# Side chain swaps in a minibinder against a MafI immunity protein

A tryptophan is the landmark of this site, a broad aromatic ring on a largely helical surface rich in glutamates. The target is a bacterial MafI family immunity protein, or possibly one domain of it, and the binder is a 92-residue minibinder.

Target sequence: MTFDYRKLEEDLTQLLAAMTSLAPSEVSEVREFLAAGEYGVAFETLCGIIKEESKPVPKDVRRKIRELAERMKIDPTWWAGISNGE

Starting binder: MDLKEAAEILSKMSLMDRFRFGRILDREFGDMIDEKVKYKFFKKIRKKDGAPTAEELEKLFEQAVENIEKKLPAGKELFLRSFEIFLEELAQ

Modelled complex:
């Protein structure tokens, strides 16, 4: 698997910033994994928090989540409910 | 309850329930667990494909508890108590 990890890290950082409904502790939770280079875990953590805490997700952010999930081949269980207009 | 029983129970849970326990573990004990052990734990309990066996989870629980006990002598008891509370919350 050859990725442009710099671009992935940038996209994930921008996605995290766009989720303005996250509490500071939730942001830190995701950033910890991102800083460790655990991009899949970071993304799954973000999606899990959104679902568990019922965070509002703007339409453009939902689209980006789906796009990133497909690029990273993340199991749809993590993101499909979000992309359905939740 | 002991770690083996907790691992057997968790191994049969859904992905989102295992994720929820992972968040509890990180919040309560994350600063006490070596990062490599913690990330191995999270990767294993969050996988849908090849869901972890009870044996794999028991070993991960043992590693996490060993780390916790370096800072909290009753770490095993505290870990198991947190797991029991998690189960109580799921039953509601």
């Amino acid at each position: 698997m050859t990725f442009d990890y710099r671009k992935l890290e940038e996209d994930l950082t921008q996605l995290l910033a766009a989720m303005t409904s996250l509490a500071p502790s939730e942001v830190s939770e995701v950033r910890e994994f991102l800083a460790a280079g655990e991009y899949g875990v970071a993304f799954e953590t973000l999606c899990g928090i959104i679902k568990e805490e019922s965070k509002p997700v703007p339409k453009d952010v939902r689209r980006k989540i789906r796009e990133l999930a497909e690029r990273m081949k993340i199991d749809p269980t993590w993101w499909a409910g979000i992309s359905n207009g939740e | 309850m002991d770690l083996k029983e907790a691992a057997e129970i968790l191994s049969k849970m859904s992905l989102m329930d295992r994720f929820r326990f992972g968040r509890i573990l990180d919040r309560e004990f994350g600063d006490m667990i070596d990062e490599k052990v913690k990330y191995k734990f999270f990767k294993k309990i969050r996988k849908k494909d090849g869901a972890p066996t009870a044996e794999e989870l028991e070993k991960l629980f043992e590693q996490a508890v060993e780390n916790i006990e370096k800072k909290l002598p009753a770490g095993k008891e505290l870990f198991l108590r947190s797991f029991e509370i998690f189960l109580e919350e799921l039953a509601q």

All structures and effects here are computed rather than measured, with each effect reflecting how a prediction model rates the interface.

The tryptophan is the target's Trp78. The binder faces it and the surrounding surface with its second and third helices and the loop after them. Each step makes one swap in the working design, the best sequence so far, and is compared with that design.

1. What does K48E do in the loop after the binder's third helix? Prediction: the modelled interaction gets weaker. Binder Lys48 rests against the target's Asp75, which already has the binder's Asp49 close by. A glutamate would crowd more negative charge into that corner, a likely source of repulsion. The variant has no reliable pose in which to check this, and Lys48 stays.

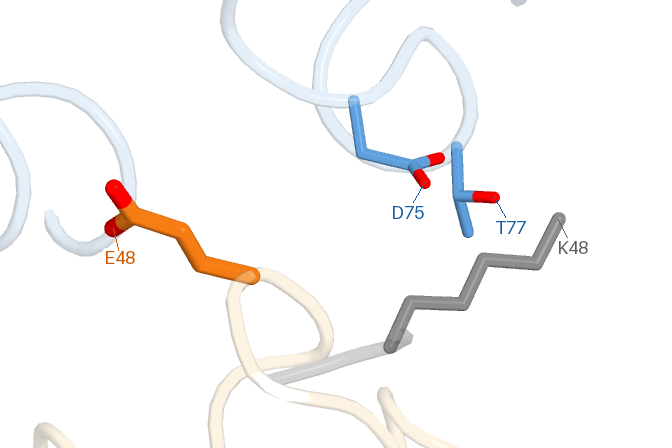
K48E laid onto the earlier design's pose near target Asp75 and Thr77, with the old side chain gray, the new one orange and target residues blue. Here and below, any dashes link polar atoms that lie close in one sampled model; some don't hold up in repeat predictions, and the text doesn't count them.

2. How does Y39R fare in the third helix? Prediction: it comes out behind. The binder's Tyr39 lies against target Phe33, Ala36 and Glu38. Arginine might seem a natural partner for the acid, but the model cannot place this variant with confidence. The flat ring probably covers that partly nonpolar patch better than a flexible, charged chain can, and the working design keeps it.

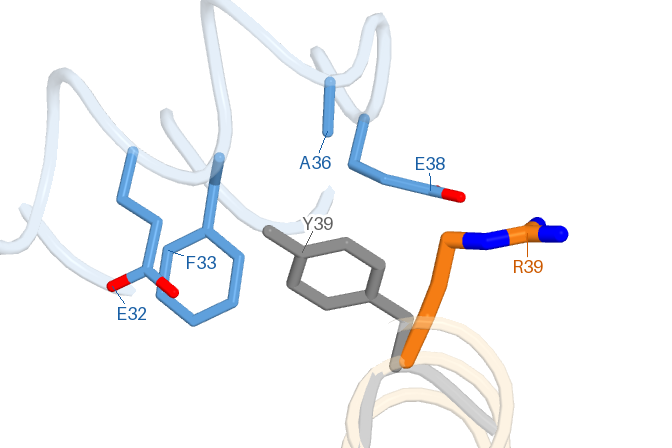
Y39R laid onto the earlier design's pose, with target Glu32, Phe33, Ala36 and Glu38.

3. What about R81E, in the fifth helix? Prediction: the variant is expected to be a weaker binder. Binder Arg81 has no consistent contact with the target and the variant's pose is uncertain, so contacts do not explain this result. The swap may disturb the binder's fold, or make its overall charge less suited to an acidic partner. Arg81 remains.

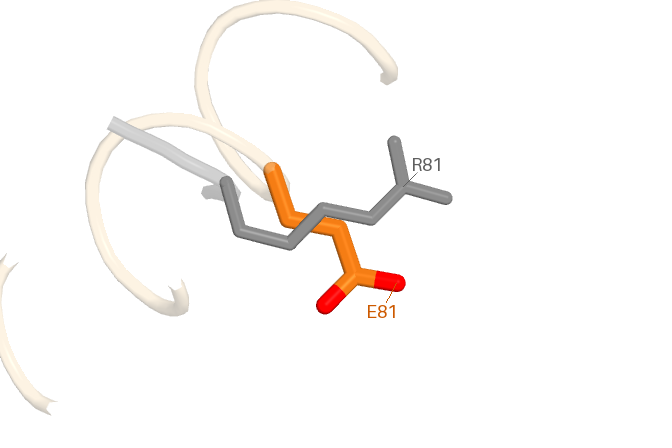
R81E in close-up, with no target residue near enough to be drawn.

4. Back in the third helix, what is the effect of R46L? Prediction: the swap is computed to be unfavorable. The binder's Arg46 hydrogen bonds to target Thr45 and leans on Trp78. Leucine could in principle pack against the ring, but its side chain cannot hydrogen bond, which may be why no dependable pose emerges. The swap is dropped.

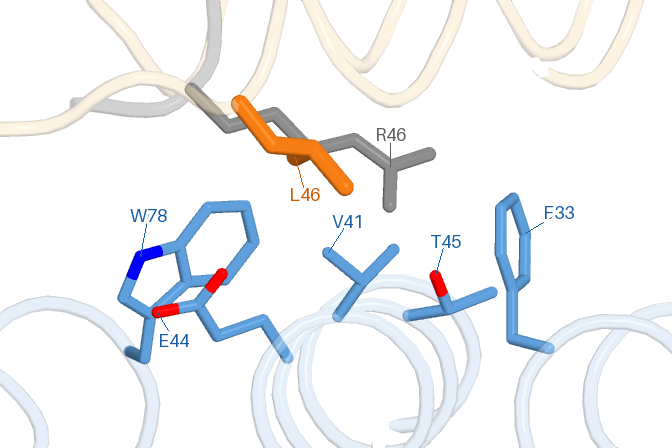
R46L beside target Phe33, Val41, Glu44, Thr45 and Trp78.

5. How does D26M play out in the second helix? Prediction: the modelled interaction gets stronger. Binder Asp26 sits close to the like charges of target Glu29 and Glu32, whereas Met26 is neutral and packs against target Phe33. Relief from repulsion and new nonpolar contact probably both help, though this swap cannot separate them. The gain comes even though binder Met16 loses touch with target Trp78. D26M joins the working design.

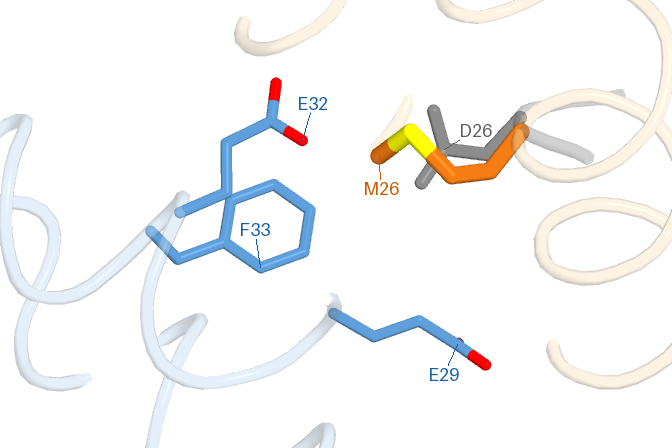
D26M with target Glu29, Glu32 and Phe33.

6. With Met26 in place, what does F19Y do in the same helix? Prediction: it comes out far behind. The binder's Phe19 nestles against target Thr45, Gly48, Ile49 and Trp78, where the glycine's lack of a side chain leaves room for a ring. Tyrosine adds only a hydroxyl, yet the model finds no convincing pose. The space may be too snug or too nonpolar for the extra group, and Phe19 stays.

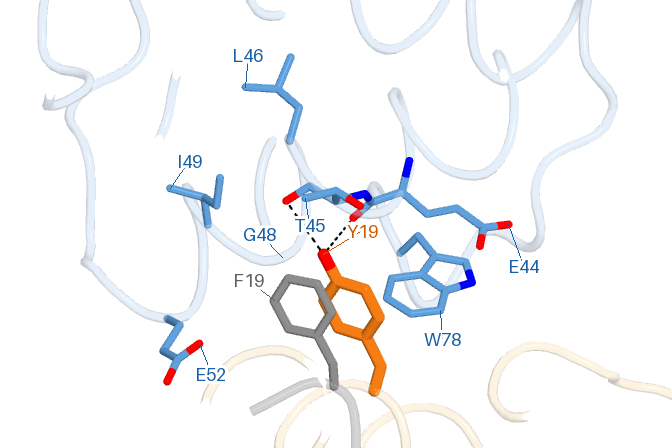
F19Y among target Glu44, Thr45, Leu46, Gly48, Ile49, Glu52 and Trp78.

7. And F19I, at the same position? Prediction: the modelled interaction gets much weaker. Isoleucine is nonpolar, but it is shorter and branched near the backbone, so it probably cannot span the target surface from Thr45 to Trp78 as the ring does. The binder's placement becomes uncertain. Hydrophobicity alone seems insufficient here, and the swap is set aside.

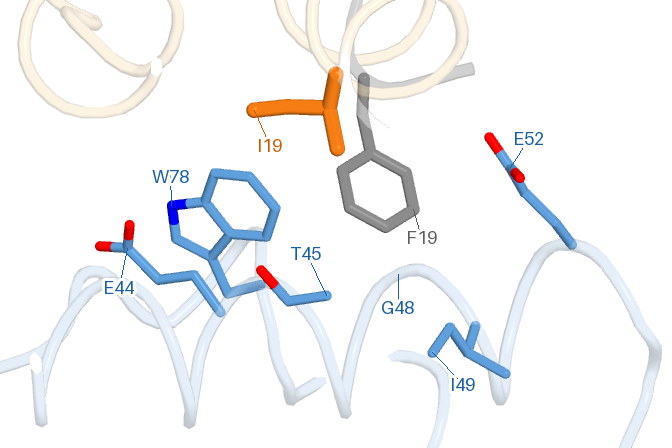
F19I with target Glu44, Thr45, Gly48, Ile49, Glu52 and Trp78.

8. What happens with F42D, in the third helix? Prediction: the variant is expected to be a much weaker binder. Binder Phe42 packs against target Phe33, as Tyr39 and Met26 do. Aspartate would take a ring out of this cluster and bring negative charge to an acidic surface. Either could account for the loss of a well-defined pose, and Phe42 is retained.

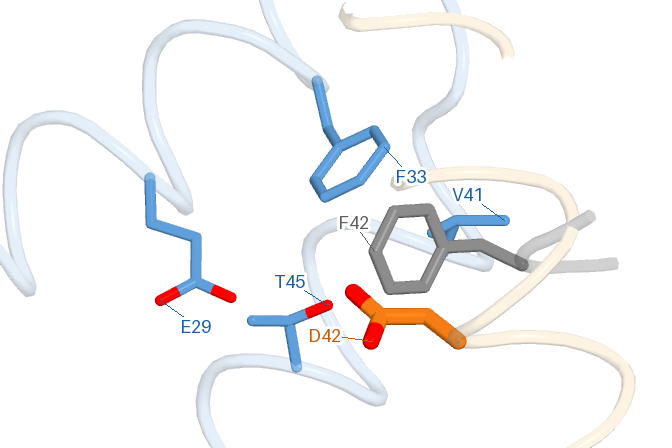
F42D near target Glu29, Phe33, Val41 and Thr45.

9. How does F19N compare with the working design? Prediction: the swap is computed to be strongly unfavorable, with no trustworthy pose. A small polar amide is probably a poor substitute for the ring that lies over target Gly48 and beside Trp78. Together with tyrosine and isoleucine, this suggests that binder position 19 needs both the shape and the nonpolar character of phenylalanine, which it keeps.

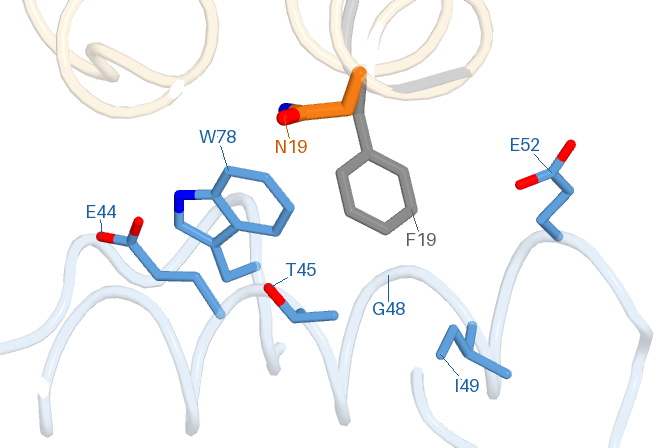
F19N laid onto the earlier design's pose, with target Glu44, Thr45, Gly48, Ile49, Glu52 and Trp78.

10. One helical turn along, what does R23Y do? Prediction: the modelled interaction weakens sharply. The binder's Arg23 forms salt bridges with target Glu29, Glu52 and Glu53 while resting on Ile49. Tyrosine can pack and hydrogen bond, but it has no positive charge to offer this group of acids. That is the likely reason the model no longer settles on a pose, and Arg23 stays.

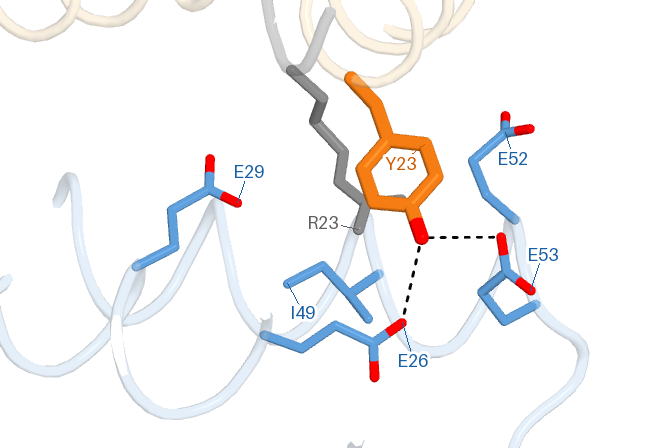
R23Y with target Glu26, Glu29, Ile49, Glu52 and Glu53.

11. What is the effect of R20L, also in the second helix? Prediction: it falls well behind. Binder Arg20 lies along target Glu52 and forms a salt bridge with it. Leucine suits a helix and might keep some packing, but it cannot pair charges. The variant's pose is unresolved, so blaming the missing salt bridge is an inference. Arg20 is kept.

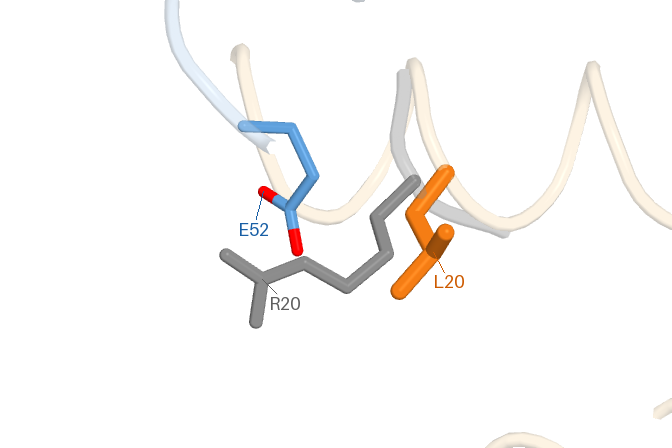
R20L next to target Glu52.

12. How does R23V fare? Prediction: a much weaker binder is expected, and its position on the target is unclear. Valine lacks both the reach and the charge with which arginine engages target Glu29, Glu52 and Glu53. With a large and a small neutral residue both faring badly, lost charge is the simplest shared explanation. The working design is unchanged.

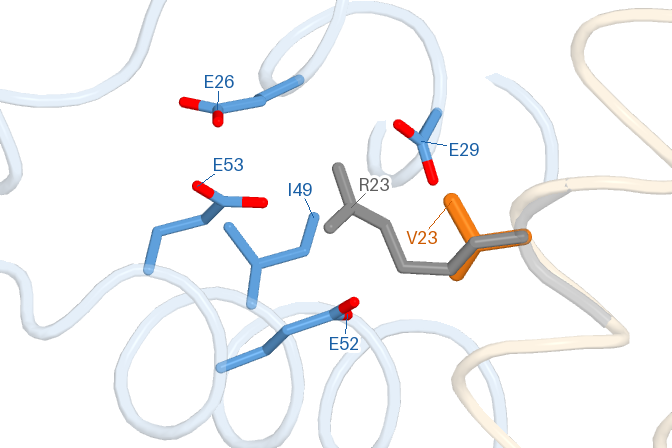
R23V laid onto the earlier design's pose, with target Glu26, Glu29, Ile49, Glu52 and Glu53.

13. What about K43P, in the third helix? Prediction: the effect is strongly negative. Binder Lys43 makes a salt bridge with target Glu38. Proline removes that charge and, having no backbone NH, tends to kink a helix, here one that also carries Tyr39 and Phe42. Without a reliable pose, the two costs cannot be told apart. Lys43 remains.

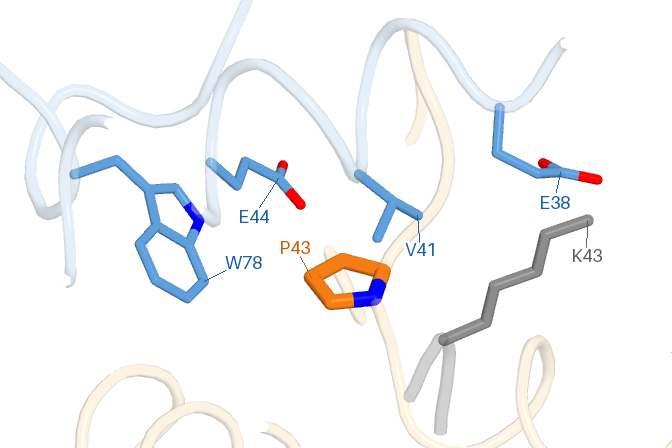
K43P near target Glu38, Val41, Glu44 and Trp78.

14. What does R46Y do further along that helix? Prediction: the modelled interaction gets far weaker. In the working design, binder Arg46 hydrogen bonds to target Thr45 and the backbone of Val41, and packs on Trp78. Tyrosine has a polar tip, but its bulky, rigid ring may be unable to bring that tip to a partner. No convincing pose results, and the swap is discarded.

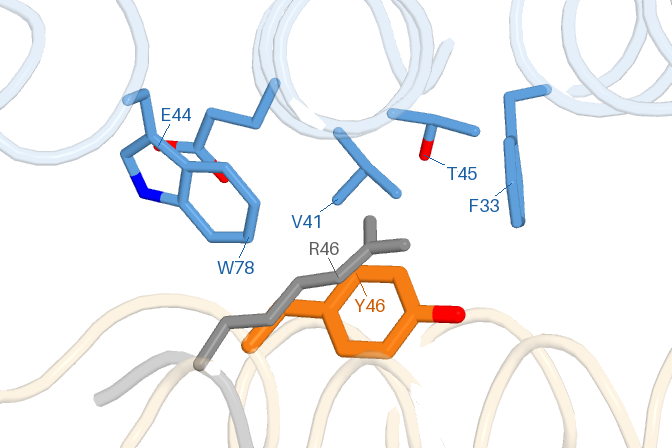
R46Y with target Phe33, Val41, Glu44, Thr45 and Trp78.

15. How does R20F turn out? Prediction: the swap is computed to be unfavorable, though less so than R20L. Like leucine, phenylalanine gives up the salt bridge to target Glu52 and leaves the pose in doubt. The available contacts do not explain why the ring costs less. Arg20 stays.

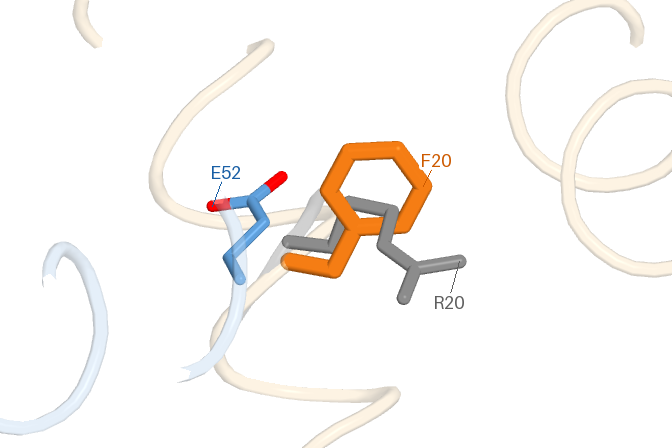
R20F beside target Glu52.

16. And R20E? Prediction: it comes out far behind. The swap would replace a salt bridge with like charges facing each other at target Glu52, and the model cannot place the variant reliably. Aliphatic, aromatic and acidic replacements all trail arginine, which points to a need for positive charge at binder position 20. The arginine is retained.

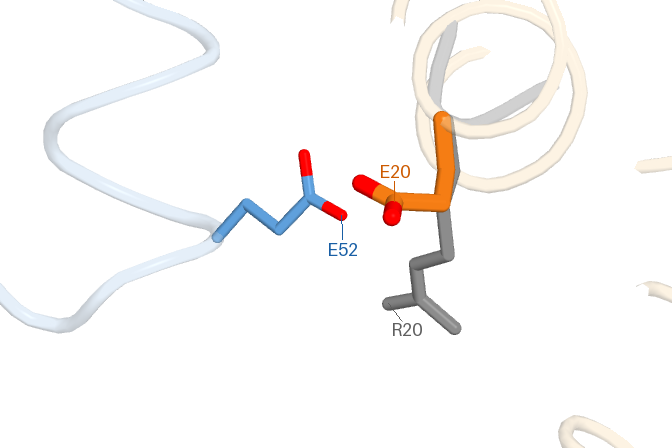
R20E laid onto the earlier design's pose, with target Glu52.

17. What is the effect of R46Q? Prediction: the variant is expected to be a much stronger binder. Arginine's hydrogen bonds to target Val41 and Thr45 give way to one between Gln46 and target Glu44. Gln46 also makes a backbone hydrogen bond with Trp78 and still packs against it. Elsewhere, binder Met16 regains contact with target Trp78, Tyr39 hydrogen bonds to target Glu32, and Lys43 packs against target Glu38. A slim, flexible polar side chain shorter than arginine may let the whole interface seat better, in a way that leucine and tyrosine do not. R46Q joins the working design.

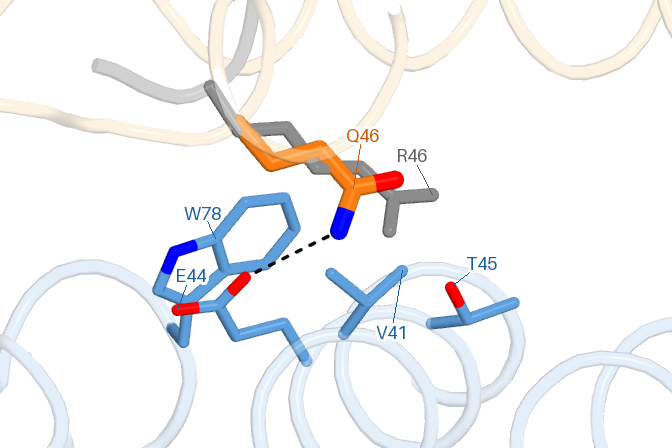
R46Q with target Val41, Glu44, Thr45 and Trp78.

The best design overall carries D26M and R46Q. It is expected to be a much stronger binder than the starting sequence, and its interface is modelled with confidence.

Final binder: MDLKEAAEILSKMSLMDRFRFGRILMREFGDMIDEKVKYKFFKKIQKKDGAPTAEELEKLFEQAVENIEKKLPAGKELFLRSFEIFLEELAQ

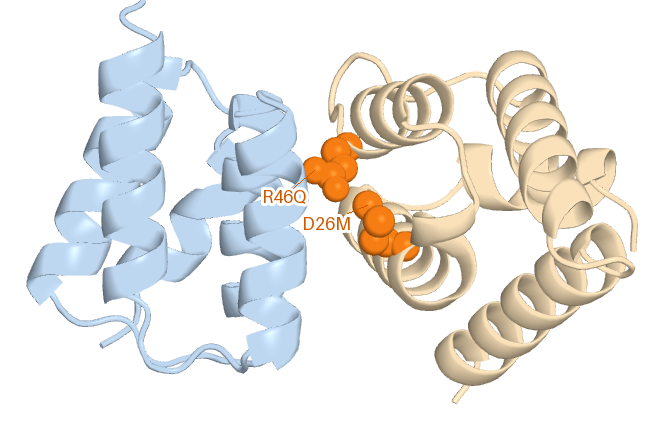
The whole final complex, with the target pale blue, the binder pale orange and the side chains that differ from the start as orange spheres.

## What this target wants from a binder

The predictions favor close packing on two aromatic patches. Around target Trp78 sit binder Leu15, Met16 and Phe19, with phenylalanine preferred over every alternative tried at position 19. Around target Phe33, the predictions favor keeping the rings of Tyr39 and Phe42, with methionine at binder position 26. Position 46, also beside Trp78, does best with glutamine, which offers hydrogen bonding without arginine's length or tyrosine's bulk.

Facing the target's acids, the predictions favor positive side chains. Binder Arg20 pairs with target Glu52, and Arg23 with Glu29, Glu52 and Glu53. Binder Lys43 pairs with target Glu38, and Lys48 rests by Asp75. Binder Lys38 also forms a salt bridge with target Glu32, but like Leu15 and Met16 it is untested by any swap.

The predictions argue against acids at binder positions 20, 26, 42 and 48, and even at the distant position 81. They also disfavor nonpolar or aromatic replacements at 20, 23 and 46, and proline within the third helix. Positive charge is no universal answer on this acidic surface, since arginine comes out behind tyrosine at position 39 and far behind glutamine at position 46.